# Designing a nanobody against a Crossiella oxidoreductase

The target was a deazaflavin-dependent oxidoreductase of the nitroreductase family, from Crossiella. The site spanned strands, loops and part of a helix, mixing charged and hydrophobic side chains.

Target sequence: MTYLSSANAAERTLTLAAGPERPKLTYHTDGDRLVVFAAVGGAPQHPNWFHEVLTHPEVTVELDGETFPAVAAVTTGPERYRIWSTAVRRTPALAEYQVRAGARTIPVITLRRREV

Starting nanobody: QVQLVESGGGPVEAGGSLRLSCAASGRTDDILRMAWFRQAPGKEREFLSVLGWISRRLSIADSVKGRFTMSRDPAKITVYLQMNGLKPEDTAVYYCAARTLGSSASYRSASVYDDWGQGTQVTVSS

Predicted complex (target, then binder):
């Protein structure tokens, strides 16, 4: 039986346009920022789109029928810990992905809408 | 569930202005869009405006464009409806609504909003 409380989880995705990469990612929120994870189901290597974001942090977000520019930032330290902990409580699968990823620490990336 | 509480309604003379507020609480991190609707006696609920919470994209119904605008205060998780040049025809109960699901349904239909406030009465006298 695969019935989930699907309303929020199934519909909480965005498309991130980072250079040639256009992954569809599950997102969370942190205030007025979106949060995405370079989890790749716990794969041992970072996805290509993460490397694109590091090089060119000005990205485009497609969410709920809207498209807007954003700036990506990789979180570290206490900020990463806070966001990760909150996200795991909501999406326990993230903890499973971190176990599978082994030595690779899954990046936690914020997306802030760029200028009005 | 997101709880919504409207305020700022009341009597106002024609030509006057009011600012309505809608404060959100509860699972506010799920909010995608917030909207204002109104309902006059004997009429269906009418779409007025919608604001994308993250995108900040604003859409306003043609019937009130130029007189009404919508804004937000993200620190207070609150949206506002600024109403100028009020007319007796604007007399209605004004409702705040929140959309927390990410489907691509129309934003102008009341049916796509998951949570609603109790409404605040605006009465415009001539």
């Amino acid at each position: 039986m695969t019935y989930l409380s699907s309303a929020n989880a199934a519909e909480r995705t965005l498309t991130l346009a980072a250079g040639p990469e256009r992954p569809k990612l599950t997102y969370h929120t942190d205030g007025d920022r979106l949060v995405v994870f370079a989890a790749v189901g716990g794969a041992p290597q970072h996805p290509n789109w993460f490397h694109e974001v590091l090089t060119h942090p000005e990205v485009t977000v497609e969410l709920d029928g809207e498209t807007f520019p954003a700036v990506a930032a990789v979180t570290t330290g206490p900020e990463r810990y806070r966001i990760w902990s909150t996200a795991v409580r909501r999406t326990p699968a993230l903890a499973e992905y971190q176990v599978r990823a082994g030595a690779r620490t899954i990046p936690v990336i914020t997306l802030r809408r760029r200028e009005v | 569930q997101v709880q919504l509480v409207e305020s700022g309604g009341g009597p106002v003379e024609a030509g006057g202005s009011l600012r309505l507020s809608c404060a959100a609480s509860g699972r506010t991190d799920d909010i995608l869009r917030m909207a204002w609707f109104r309902q006059a006696p004997g009429k269906e609920r009418e779409f007025l405006s919608v604001l994308g919470w993250i995108s900040r994209r604003l859409s306003i119904a043609d019937s009130v464009k130029g007189r009404f605008t919508m804004s937000r205060d993200p620190a207070k998780i609150t949206v506002y409806l600024q109403m100028n040049g009020l007319k007796p025809e604007d007399t209605a109960v004004y409702y705040c609504a929140a959309r927390t699901l990410g489907s691509s349904a129309s934003y102008r239909s009341a049916s796509v909003y998951d949570d609603w406030g109790q409404g605040t009465q605006v009465t415009v006298s001539s």

Numbering ran sequentially along each chain, without an antibody scheme. On the target, acidic D64 and E66 lay near hydrophobic Y27, L63 and F68. The binder's R33, R57 and R99 formed salt bridges with this acidic stretch, while its D30 paired with target R12 and R90.

Each trial edited the running best and was compared with it. Every structure and every gain, loss or tie described here was estimated by computation, not measured.

## CDR3 beside target Y27 and L63

Trial 1 made the CDR3 edit G102P, which ranked better. Glycine had only grazed target E11 and D64, whereas proline rested against R12, Y27, L63 and D64. Its ring probably filled empty space and may also have stiffened the loop. The edit was carried forward.

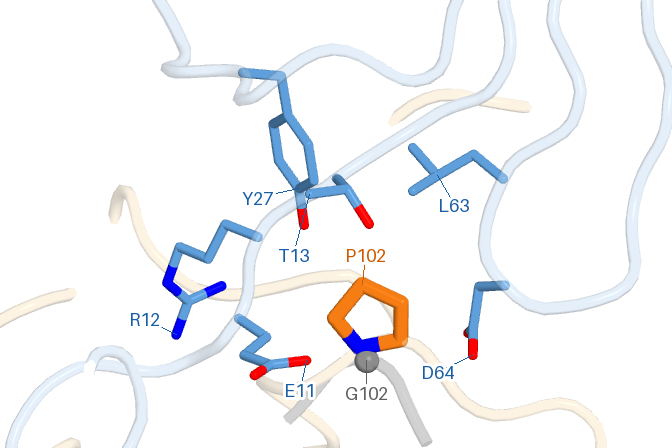
G102P is shown with the old residue in gray, the new in orange, and target residues including R12, Y27, L63 and D64 in blue. These views use one predicted model apiece and draw its polar contacts as dashes; the text counts only contacts that most of the models share.

In trial 2, P102V was predicted to impair binding. Valine made only glancing contact with target E11, T13, Y27, L63 and D64, suggesting that hydrophobicity could not replace the shape of the ring. P102 stayed.

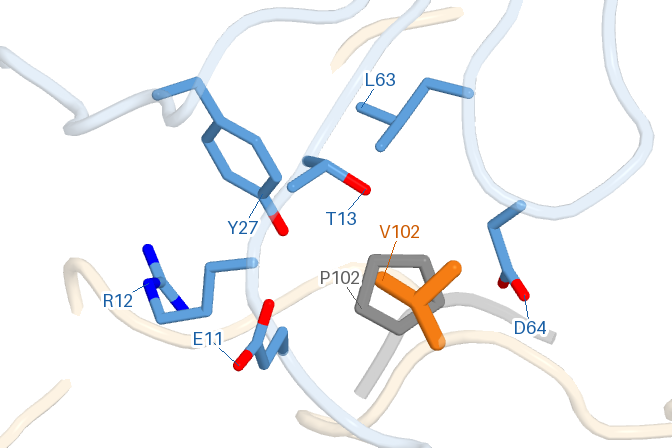
P102V is shown with target R12, Y27, L63 and D64.

## CDR2 and the surface around target R12

Trial 3 introduced S55Y in CDR2 and was computed to be favorable. Serine had hydrogen-bonded to target E66. Tyrosine bonded to D64 instead and lay against D64, E66 and F68. The broad ring apparently outweighed packing lost by binder L32, I54 and R56, and Y55 joined the running best.

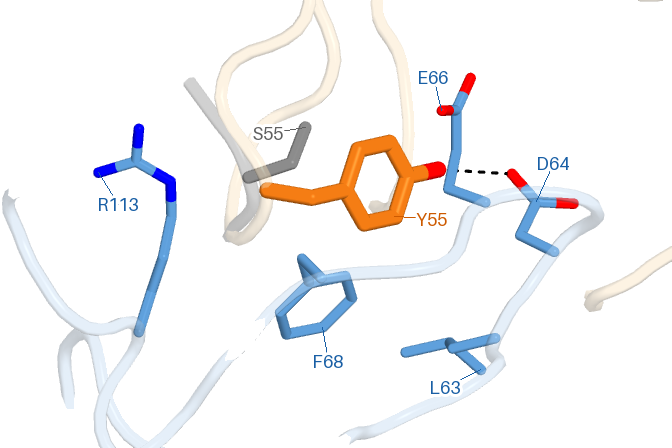
S55Y is shown with target D64, E66, F68 and R113.

Trial 4, W53R/L101F, gave a design more likely to bind, by the model. In CDR2, W53 had lacked a lasting partner, while arginine hydrogen-bonded to the backbone of target G31. In CDR3, leucine had skimmed the surface, while phenylalanine leaned on target A10 and R12. Both edits were kept, although this trial could not divide the credit.

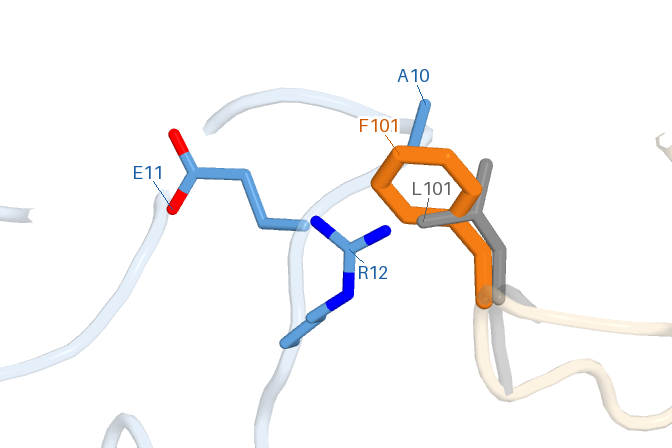
L101F is shown with target A10, E11 and R12.

## CDR1 and CDR3 between target R12 and D64

Trial 5 combined L32S/F101D and ranked far worse. L32 in CDR1 had sat against target Y27, L63 and D64, and binder F101 against target A10 and R12. With small polar replacements, the nanobody could not be placed reliably. Lost hydrophobic packing was a plausible cause, but neither edit could be blamed individually. Both were dropped.

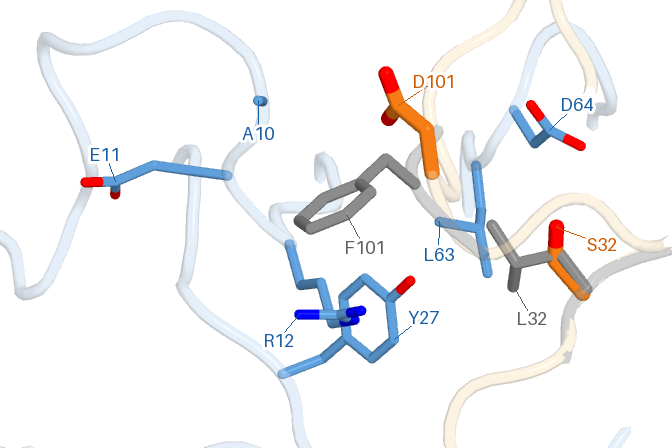
L32S/F101D is laid onto the earlier design's pose, near target A10, R12, Y27 and L63.

Trial 6 tested L32P alone, which was expected to hurt greatly and was discarded. Again no dependable pose emerged. Proline restricts the backbone and lacks an amide hydrogen, so it may have distorted CDR1 as well as removing leucine's packing.

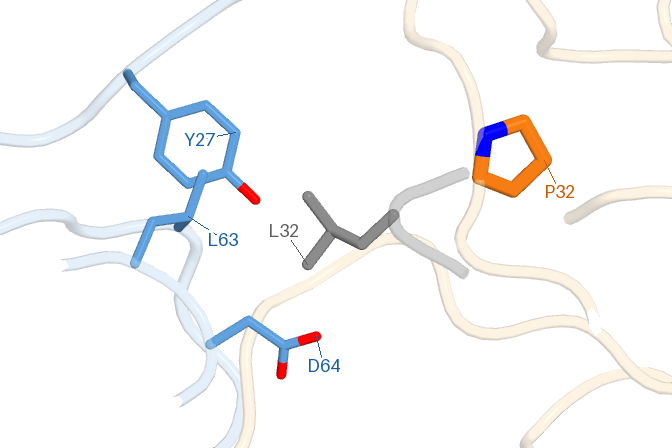
L32P is laid onto the earlier design's pose, near target Y27, L63 and D64.

## The CDRs around target D64

In trial 7, Y55W ranked about the same. Both rings covered target L63, D64, E66 and F68, although the hydrogen bond moved from D64 to E66 and neighboring contacts shifted. The aromatic surface seemed to matter more than the hydrogen-bond partner. Y55 was retained.

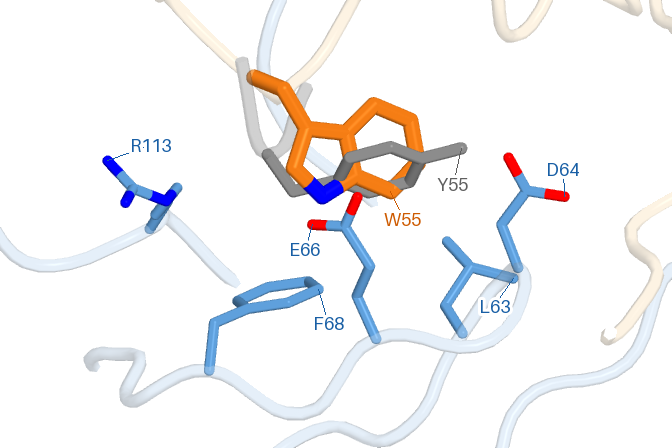
Y55W is shown with target L63, D64, E66 and F68.

Trial 8 placed S103D in CDR3 and was computed to be unfavorable. The backbone hydrogen bond to target D64 survived, though binder R33 lost its packing against target E66. A new negative charge beside D64 probably caused repulsion, and serine stayed.

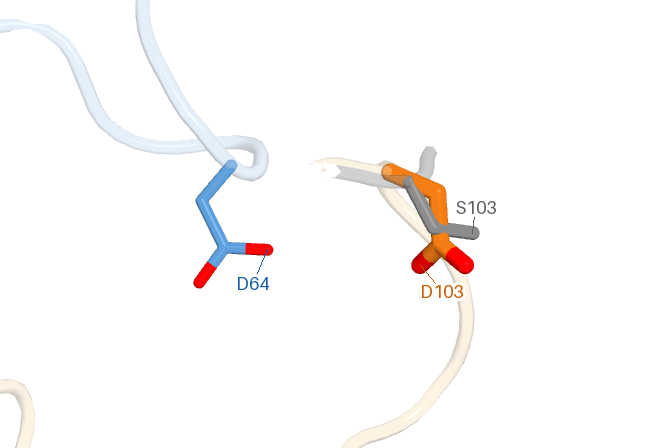
S103D is shown with target D64.

Trial 9 repeated P102V, now alongside R53, Y55 and F101, and was predicted to impair binding severely. Proline's snug fit against target R12, Y27, L63 and D64 again gave way to faint contacts. Binder F101 also lost its hold on target R12, suggesting that proline helped position its neighbor. The edit was rejected.

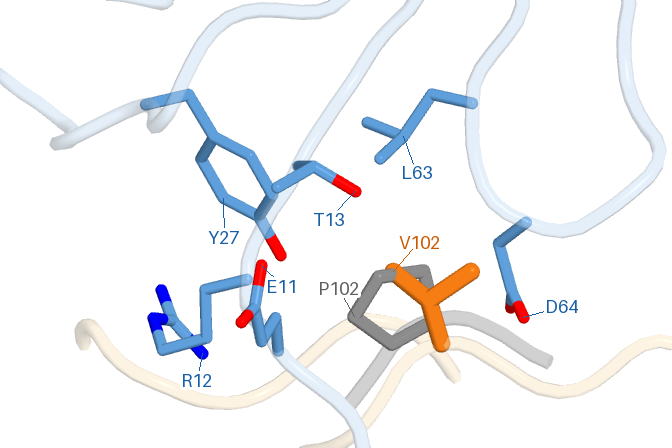
P102V is shown with target E11, R12, Y27, L63 and D64.

The reversion Y55S in trial 10 left the design less likely to bind, by the model. Serine hydrogen-bonded to target E66 and, through backbone, to R113, but surrendered the ring's contact with L63, D64, E66 and F68. Those polar bonds apparently could not compensate, so Y55 remained.

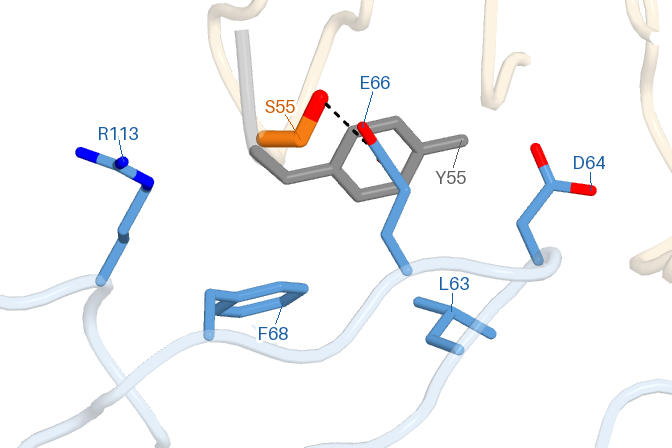
Y55S is shown with target D64, E66, F68 and R113.

## The target loops at R12 and G31

Trial 11 reverted F101L and was computed to be neutral. Leucine still lay against target R12, though it did not reach A10 as phenylalanine had. F101 stayed, but its ring appeared dispensable, which pointed to W53R as the source of the gain in trial 4.

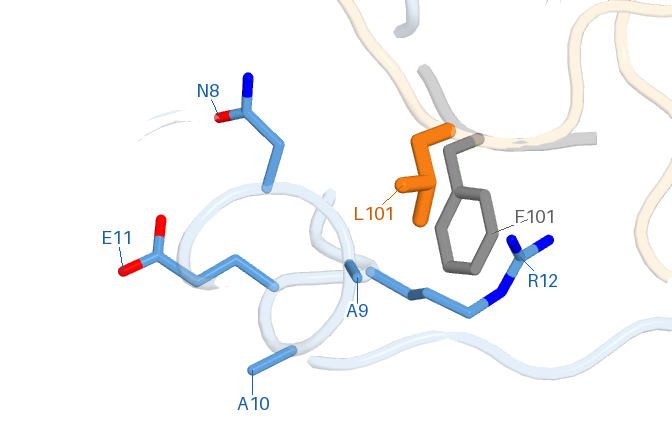
F101L is shown with target A10, E11 and R12.

In trial 12, R53Q ranked worse. Glutamine lost the hydrogen bond to the backbone of target G31 and found no stable substitute. Like the original tryptophan, it probably lacked the long, flexible reach of arginine, which was kept.

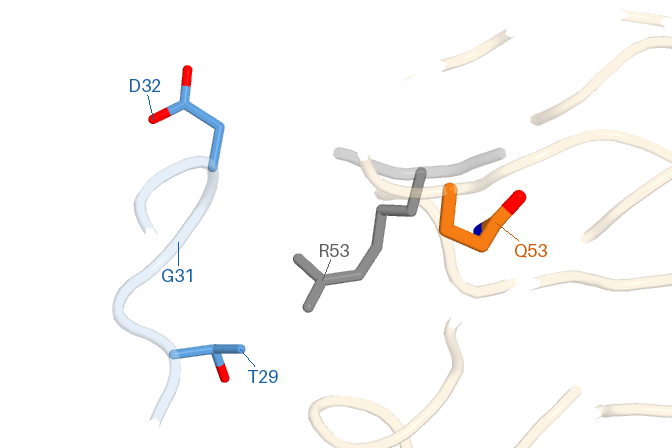
R53Q is shown with target T29, G31 and D32.

## The target stretch from L63 to F68

Trial 13 restored glycine with P102G and was expected to hurt substantially. Of proline's contacts with target R12, Y27, L63 and D64, only a light brush with D64 remained. Both glycine and valine had now fallen short, supporting a role for proline's shape and rigidity. P102 was retained.

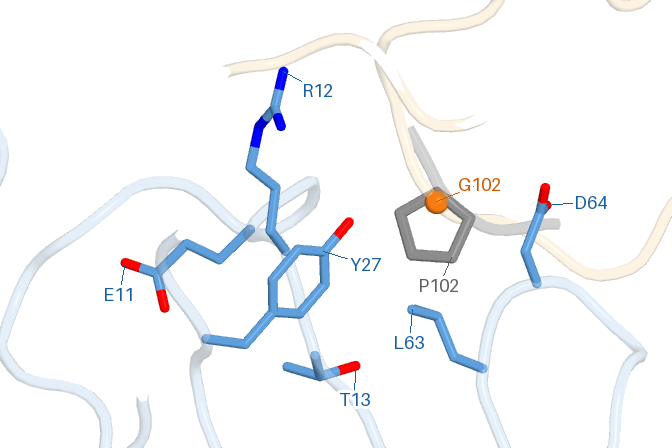
P102G is shown with target R12, Y27, L63 and D64.

Trial 14, S103Q, was predicted to leave binding essentially unchanged and was not adopted. Glutamine preserved the backbone hydrogen bond to target D64. Tolerance of this larger, neutral residue suggested that aspartate's problem had been charge rather than size.

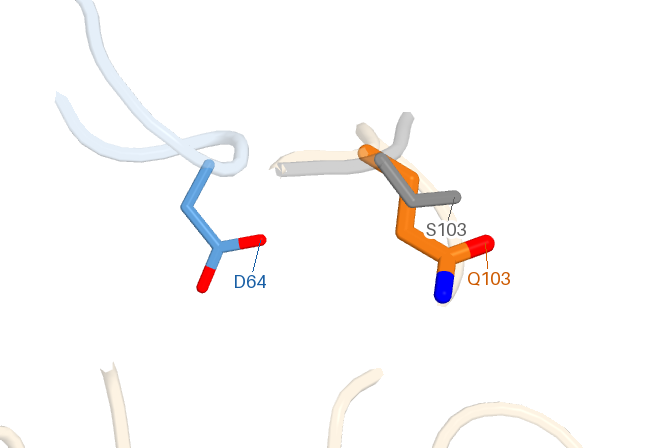
S103Q is shown with target D64.

Trial 15 made the CDR1 edit R33K, which was predicted to improve binding. Lysine kept the salt bridges to target D64 and E66 and the hydrogen bond to the D64 backbone, while losing arginine's packing against E66. These contacts did not explain the gain. K33 entered the running best.

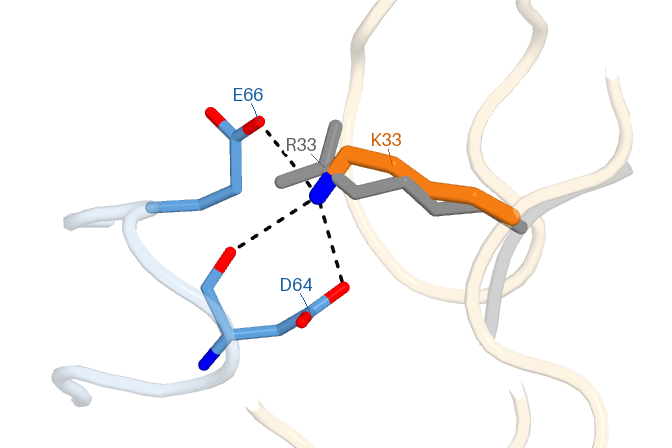
R33K is shown with target D64 and E66.

In trial 16, Y55R was computed to be unfavorable. Arginine still touched target E66 and F68 and formed a salt bridge with E66, but lost tyrosine's contacts with L63 and D64. Binder R57 meanwhile lost its own bridge to target E66, so the added charge seemingly displaced an existing partner. Y55 stayed.

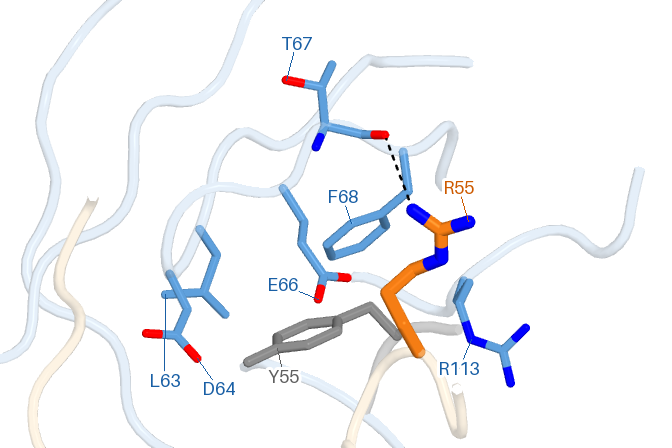
Y55R is shown with target L63, D64, E66 and F68.

Trial 17 paired L32F/S103R and made the design much less likely to bind, by the model. Binder L32 had nestled against target L63 and D64, and binder S103 had made backbone hydrogen bonds with target D64 and G65. The variant yielded no trustworthy pose. Either larger side chain might have crowded the interface, but their effects could not be separated, and both were dropped.

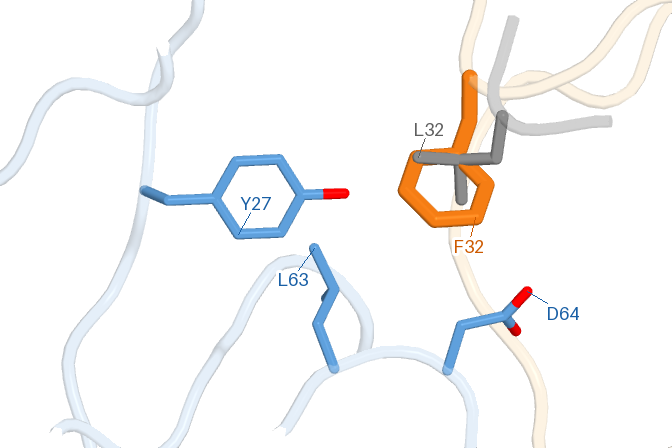
L32F is laid onto the earlier design's pose, near target Y27, L63 and D64.

In trial 18, the CDR3 edit S104R ranked about level with the running best. Serine and arginine alike scarcely reached target G65, and the added charge found no acidic partner, which probably explained the indifference. S104 remained.

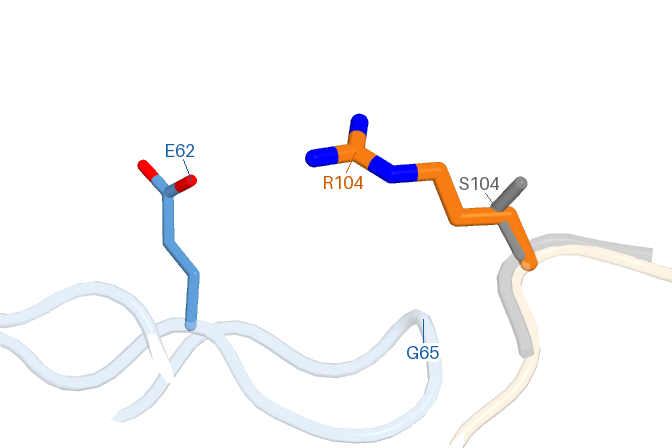
S104R is shown with target E62 and G65.

## The whole interface

The overall best was the design from trial 15, carrying R33K/W53R/S55Y/L101F/G102P. It ranked far better than the starting nanobody, and its interface was predicted with confidence.

Final nanobody: QVQLVESGGGPVEAGGSLRLSCAASGRTDDILKMAWFRQAPGKEREFLSVLGRIYRRLSIADSVKGRFTMSRDPAKITVYLQMNGLKPEDTAVYYCAARTFPSSASYRSASVYDDWGQGTQVTVSS

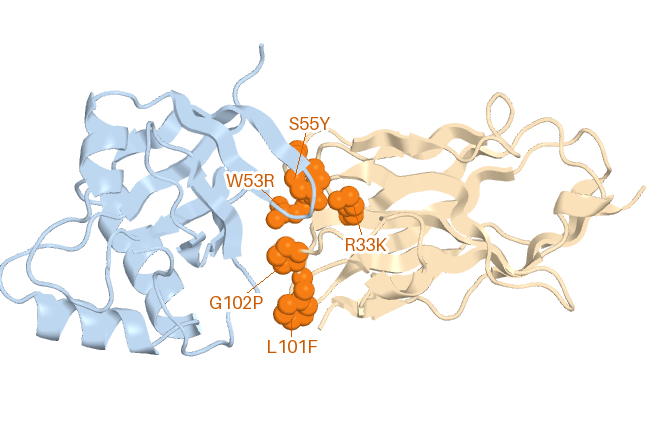
The final complex is shown with the target in pale blue, the binder in pale orange, and side chains that differ from the start as orange spheres.

The predictions favored a binder that surrounded the target's L63 to F68 stretch with close packing and well-placed positive charge. Proline at binder position 102 and an aromatic ring at 55, tyrosine or tryptophan, supplied the packing alongside L32. Lysine was preferred to arginine at 33, where it joined binder R57 and R99 in engaging target D64 and E66. Arginine at 53 reached the backbone of target G31. Other binder positions were more permissive: 101 accepted leucine or phenylalanine, 103 serine or glutamine, and 104 serine or arginine.

The predictions argued against glycine or valine at 102, serine or arginine at 55, glutamine at 53, aspartate at 103 and proline at 32. Other replacements of L32 were tested only in pairs, but both pairs ranked far worse, leaving leucine the best-supported choice there.